The target is a protein-tyrosine-phosphatase from Hyphomicrobiales.

Target sequence: MTEPKIVAFVCLHGSAKSLIAAEYFSRLAQARGLELSGTTSGPEPDAEVPSNVIEGLLGRGIDARHRVPERVSAPALARAGHIVSFGCDLDGFVGANRAIERWDDCPAVSDDFDIAWTFITGRVGQLFDRLTAEV

Starting minibinder sequence: QERLIRARVAFYRRRGLTDAEARVARTLMLPAVAAGDRRMFERVARWAERRIARRARNRNGGHRDRDDQ

Predicted complex (target, then binder):
């Protein structure tokens, strides 16, 4: 079984789509006692997580009040076993042949948190199942 | 029920919903109908209508709302 220890979720600001994805992925891993985690970052990080994201995640049982959006780093992406992007440009942060799973169709969190949550958690659940499946 | 969802999404597409937004609508509406989740179905419908309306305002030079990058 080739199970990655880290899945890196990257969106432009590192504070909404990728944060939701990372938190939910880590929750799934923790619920199963697996040594997997999701990370969140962005090439143009916000100074802080938007309040609607904090409140939406709290309503789903996830406390993101301690989070500070982080700048994407090439060393961190190199350590990740899998990379998901939400449409941001990662040139200069990954090697030319690095496979990136792209979720460019993710609806904006600012448009409707519950729509974005449902979309993201559906995709993350499918990814989690793929990464943890036994053959 | 899948036929009805395809017809509704096709209706949104004729009114300006993009290919990507149509995929989102189908992706969320199919499980909502299968689970009997009327609340989620109606929320996706309202979201699709908002996207159509925002796009119509932008074509007419209307004020730009939130930039969702």
């Amino acid at each position: 079984m080739t199970e990655p220890k880290i899945v890196a979720f990257v969106c432009l600001h590192g504070s909404a789509k990728s944060l939701i994805a990372a938190e939910y992925f880590s929750r799934l891993a923790q619920a199963r006692g697996l040594e997997l985690s999701g990370t969140t970052s962005g090439p143009e990080p916000d100074a802080e997580v938007p309040s609607n994201v904090i409140e939406g995640l709290l309503g789903r049982g996830i406390d993101a009040r301690h989070r500070v959006p982080e700048r994407v780093s090439a060393p961190a992406l190199a350590r990740a076993g899998h990379i998901v992007s939400f449409g941001c440009d990662l040139d200069g942060f990954v090697g030319a042949n690095r496979a990136i799973e792209r979720w460019d169709d993710c609806p904006a969190v600012s448009d409707d948190f519950d729509i974005a949550w449902t979309f993201i958690t559906g995709r993350v659940g499918q990814l989690f199942d793929r990464l943890t499946a036994e053959v | 029920q899948e036929r009805l969802i395809r017809a509704r999404v096709a209706f949104y597409r004729r009114r300006g919903l993009t290919d990507a937004e149509a995929r989102v609508a189908r992706t969320l509406m199919l499980p909502a109908v299968a689970a009997g989740d009327r609340r989620m179905f109606e929320r996706v419908a309202r979201w699709a209508e908002r996207r159509i309306a925002r796009r119509a305002r932008n074509r007419n030079g209307g004020h730009r709302d939130r930039d969702d990058q």

All structures and binding outcomes here are computed predictions, and none has been measured.

Trial 1 makes the binder mutations R51Y+Q69W, and the variant is predicted to bind far worse than the start. On the binder's third helix, R51 forms a salt bridge with target D111, which tyrosine replaces with a hydrogen bond and packing. At the tip of the binder's tail, Q69 hydrogen-bonds to target H13, whereas tryptophan lies against target A16, P50, N52, V53, V109 and S110. Binder W47 also loses its hydrogen bond to D111. A broader footprint does not guarantee a better design, though the loss cannot be assigned to either mutation. The start remains the working design, the best so far and the basis of the next trial.

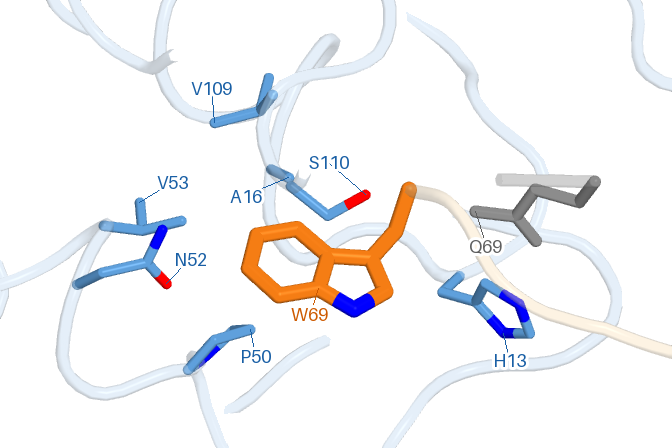
Q69W near target H13, P50, V109 and S110, with the old binder laid onto the new pose, the old side chain gray, the new one orange and target residues blue. Dashes in these pictures mark polar contacts in a single prediction; the description keeps to bonds found in a majority of the models.

Trial 2, M40S+R66Q, scores below the working design. Binder M40, on helix 3, rests against target T118, while the short, polar serine finds no lasting partner. The tail mutation removes only a glancing contact with target S110, and binder R43 loses its salt bridge to target D112. Reduced packing and charge pairing along helix 3 are a plausible cause.

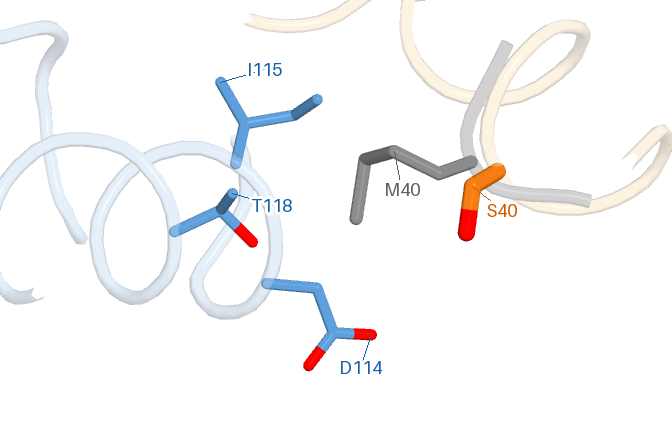
M40S beside target D114, I115 and T118.

In trial 3, V24W+R43H is predicted to bind far worse. Binder V24, on helix 2, sits against target P107 and F119. Binder R43, on helix 3, lies along target I115 and pairs with the acidic D112 and D114. The variant cannot be placed reliably on the target, so its contacts are unknown. Tryptophan may be too large for the valine's space, and a shorter, mostly neutral histidine is probably a poor substitute for arginine.

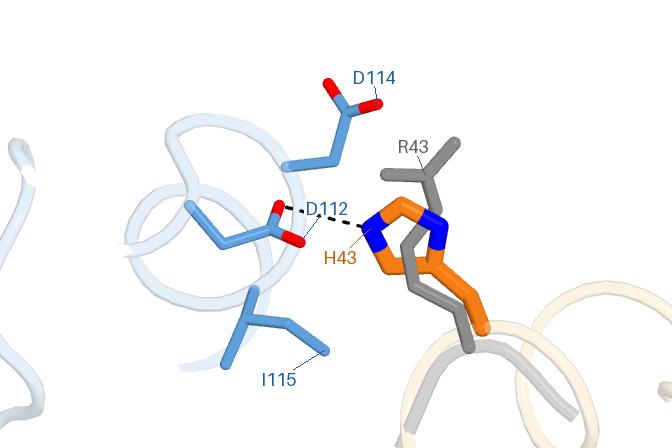
R43H with target D112, D114 and I115.

Trial 4 introduces A20K, which scores above the working design. Alanine at this helix 2 position only grazes target D105, but lysine extends along both D104 and D105. Since this is the sole mutation, the gain belongs to it, probably because a long, positive side chain suits this acidic target loop. A20K is carried forward.

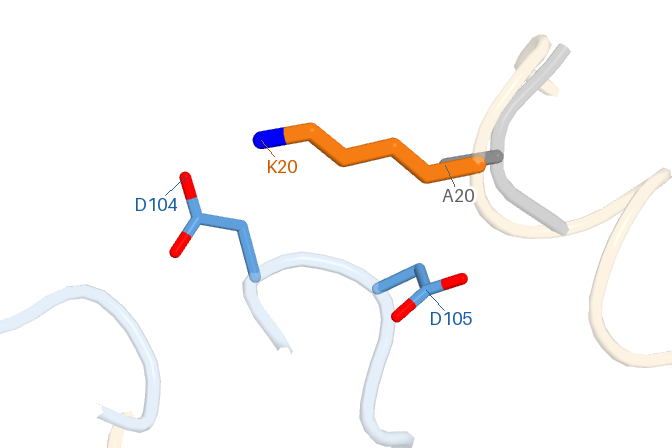
A20K next to target D104 and D105.

With K20T, trial 5 is predicted to bind worse. Threonine still touches target D105 but no longer reaches D104. Elsewhere, binder V24 gains contact with D105, while binder T27 leaves target F119 and binder W47 loses its hydrogen bond to target D111. In this design, the cost may come from the lost reach and charge, from those accompanying shifts, or from both.

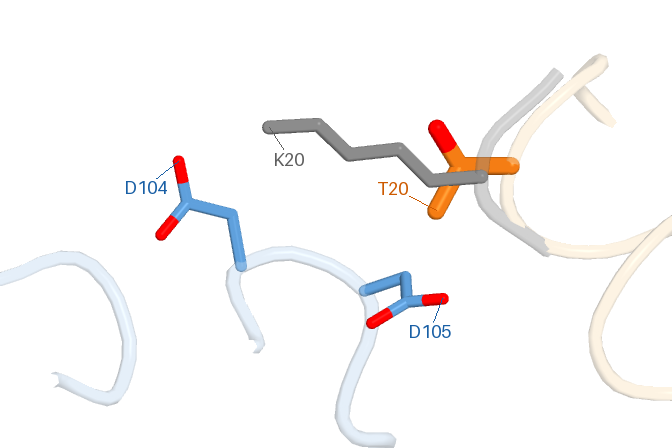
K20T alongside target D104 and D105.

Trial 6 combines K20R+D68E and scores below the working design. Arginine keeps the lysine's packing against target D104 and D105 and adds a hydrogen bond to the D104 backbone. In the binder's tail, D68 touches target L12, but glutamate has no persistent contact. Both mutations conserve charge, which suggests that side-chain shape matters too, although the contacts do not reveal which is responsible.

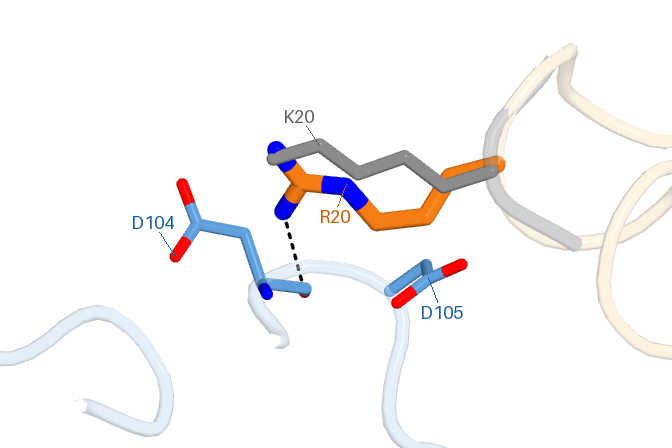
K20R with target D104 and D105.

Q69N, in trial 7, leaves predicted binding about the same. The binder's last residue hydrogen-bonds through its backbone to the backbone of target V109, and asparagine does so with both V109 and S110. Such bonds need no particular side chain, which may explain why shortening this one matters little. The working design keeps Q69.

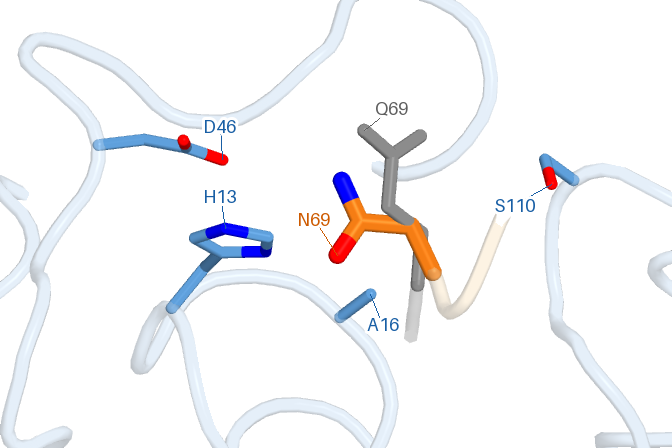
Q69N among target H13, A16, D46 and S110.

Trial 8 makes T27E+M40F, and the result is predicted to bind better. On binder helix 2, glutamate preserves the threonine's contact with target F119 and adds a salt bridge to target R123, despite approaching the like-charged D105. On helix 3, phenylalanine covers target I115 as well as the T118 that methionine touches. Binder V24 gains contact with D105, while binder K20 loses its packing against target D104 and binder R23 its salt bridge to D105. The new charge pair, the wider nonpolar contact or both may outweigh these losses. Both mutations join the working design.

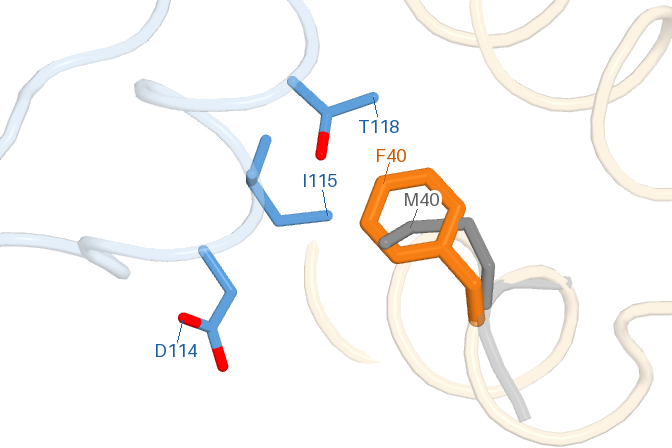
M40F against target D114, I115 and T118.

Trial 9 applies Q69N to this updated design and scores about level with it. Here glutamine hydrogen-bonds to target D46 and, backbone to backbone, to S110, while asparagine makes a backbone bond to target V109 instead. The tail's tip appears able to exchange partners at little cost, and Q69 stays.

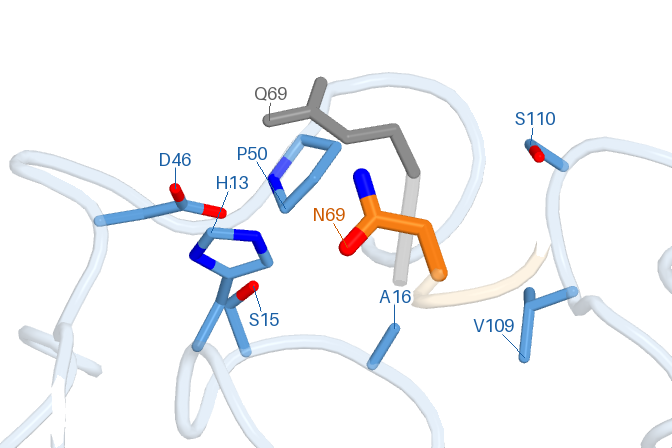
Q69N near target H13, D46, V109 and S110.

In trial 10, P31I+R51Q scores above the working design. Proline on binder helix 2 has no stable contact with the target, whereas isoleucine reaches target T118. Glutamine trades the arginine's salt bridge with target D111 for a hydrogen bond, and binder R66 comes to rest against target H13. Isoleucine may help by extending the nonpolar face and by restoring the backbone NH that proline lacks, but neither mutation is tested alone. Both are carried forward.

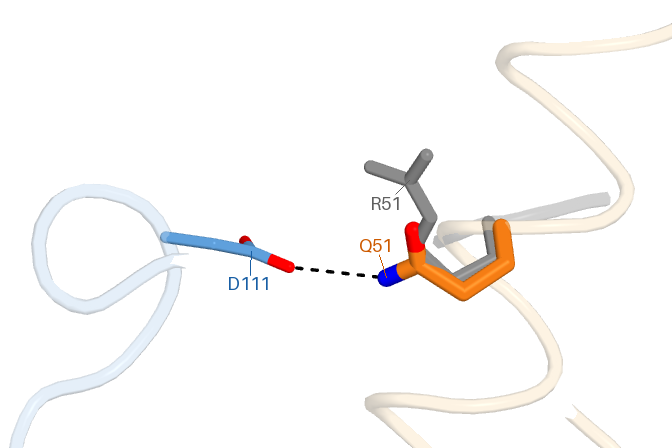
R51Q beside target D111.

Trial 11, Q69L, brings no appreciable change in predicted binding. Leucine makes the same backbone hydrogen bond to target V109 as glutamine. That a nonpolar side chain can stand in for an amide supports the view that the amide contributes little here. The working design is unchanged.

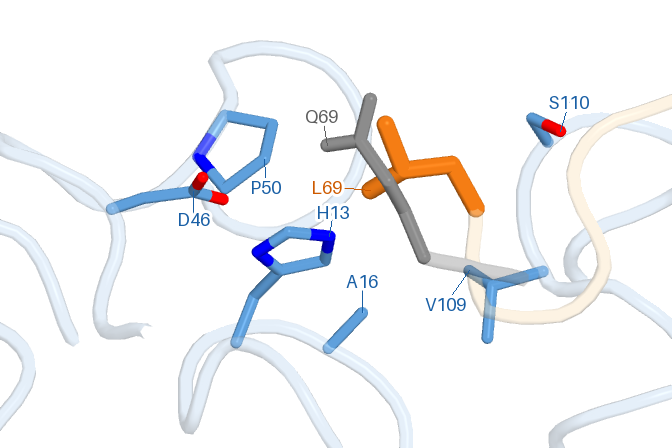
Q69L with target H13, P50, V109 and S110.

The L28N+D68F variant of trial 12 is predicted to bind far worse. Binder L28, on helix 2, nestles among target I115, T118 and F119, and the tail's D68 now forms a salt bridge with target K17. No dependable bound arrangement emerges for the variant, so any explanation rests on the old contacts. Asparagine would put a polar amide on a largely nonpolar patch, and phenylalanine cannot form the salt bridge.

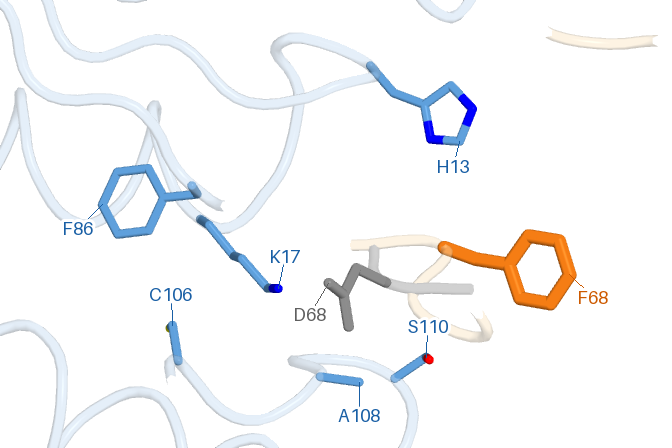
D68F near target H13, K17, F86 and A108.

Trial 13 pairs V24I+R43L and scores far below the working design. Isoleucine retains the valine's contacts with target D105 and P107 but loses F119. Leucine still touches target D112 and I115, but the arginine's salt bridges to D112 and D114 are gone. Binder K20 also loses a salt bridge to target D104, and binder R66 leaves target H13. Removing a positive charge from such acidic surroundings is a likely cost, and a poorer fit at position 24 may add to it.

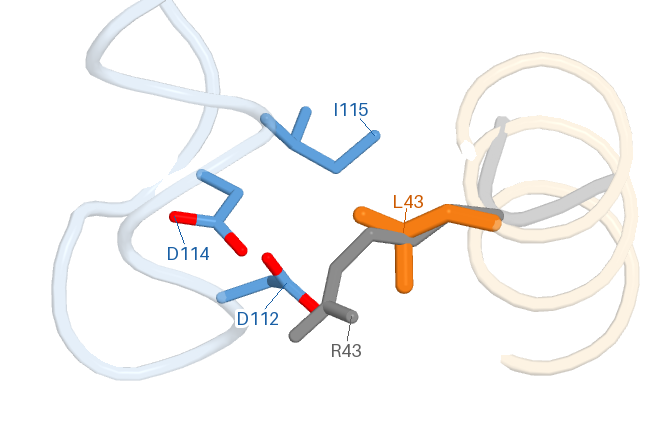
R43L beside target D112, D114 and I115.

For trial 14, L28I+D68E, predicted binding is far worse. Isoleucine stays against target T118 and F119 but misses I115. Glutamate merely brushes target K17 and A108, without the aspartate's salt bridge. Binder R43 loses its packing against target D112 and I115, and binder K20 its bridge to target D104. Isoleucine branches closer to the backbone than leucine, which may unsettle the packing around I115. However, D68E also appears in the lower-scoring trial 6, so it could share the blame.

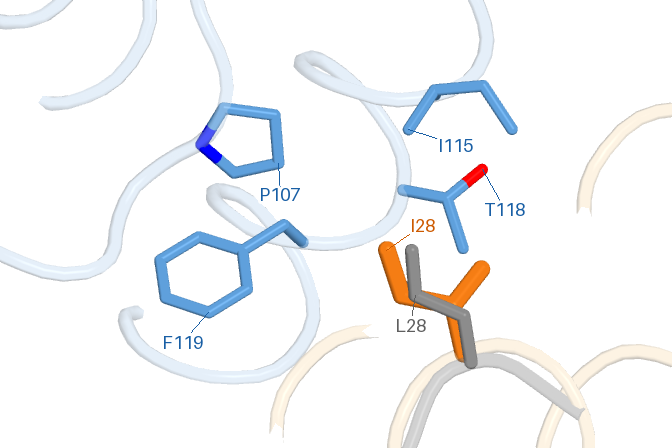
L28I among target P107, I115, T118 and F119.

Trial 15 makes R43M+R50Y, which scores far below the working design. These helix 3 arginines face an acidic stretch of the target, with R43 bridging to D112 and D114, and R50 to D111 and D112. The variant's position on the target is too uncertain to give new contacts. Both replacements are neutral, so lost charge complementarity is a reasonable inference. It fits the histidine and leucine variants at position 43 as well, although each comes with a second mutation.

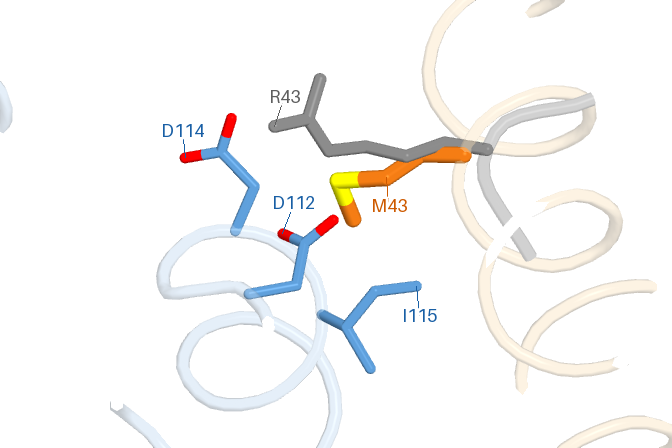
R43M with target D112, D114 and I115, the variant laid onto the earlier design's pose.

In trial 16, K20T+Q69N is predicted to bind about as well as the working design. Threonine keeps contact with target D105 but gives up the salt bridge to D104, and asparagine swaps the backbone bond with target V109 for a hydrogen bond to target H13. Since K20T alone scores lower in trial 5, the value of lysine seems to depend on the rest of the binder; the contacts do not settle why. Neither mutation is kept.

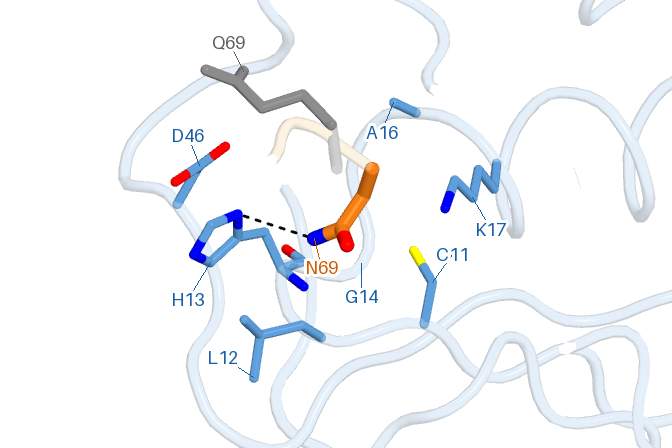
Q69N next to target H13, A16, K17 and D46.

Trial 17, I31L+R54Y, is predicted to bind worse. Leucine only skims target T118, where isoleucine packs steadily. On binder helix 3, R54 lies against target D111 and forms a salt bridge with it, whereas tyrosine makes no lasting contact. Binder R66 also loses its hold on target H13. Any of these losses could contribute, and the working design stands.

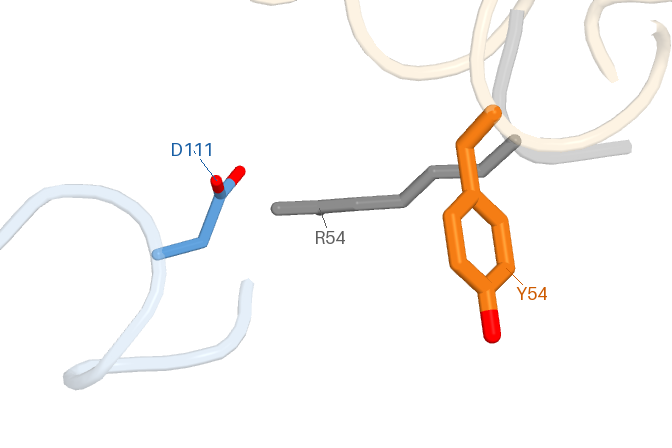
R54Y near target D111.

The best design overall is that of trial 10, carrying A20K+T27E+P31I+M40F+R51Q. It is predicted to bind far better than the start, and its interface is modelled with confidence.

Final sequence: QERLIRARVAFYRRRGLTDKEARVARELMLIAVAAGDRRFFERVARWAERQIARRARNRNGGHRDRDDQ

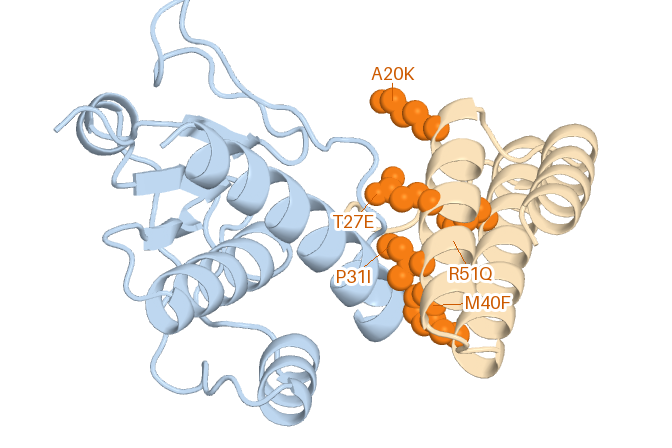
The whole final complex, with the target pale blue, the binder pale orange and the side chains that differ from the start as orange spheres.

Against this target, the predictions favor a nonpolar face on binder helices 2 and 3 that covers target P107, I115, T118 and F119. Binder V24, L28, V44 and W47 supply it from the start, and I31 and the aromatic F40 enlarge it. Shape appears to matter as well as hydrophobicity, since variants with isoleucine at 24 or 28, or leucine at 31, score lower. These readings come from paired mutations, and positions 44 and 47 are untested.

Around that face, the predictions favor complementary charges. Binder R43, R50 and R54 meet the acidic stretch of target D111, D112 and D114, while a neutral, hydrogen-bonding glutamine suffices at binder position 51. Binder E27 pairs with target R123. Lysine at binder position 20, facing target D104 and D105, is the only gain isolated by a single mutation, though its advantage varies with context. In the tail, the favored design keeps R66 by target H13 and D68 by target K17, while position 69 accepts glutamine, asparagine or leucine about equally.

The changes to avoid, as far as paired mutations can show, are removing the arginines from the binder's acid-facing positions 43, 50 and 54, putting small polar residues at 28 or 40, placing bulky aromatics at 24, 51 or 69, and replacing D68, even with glutamate.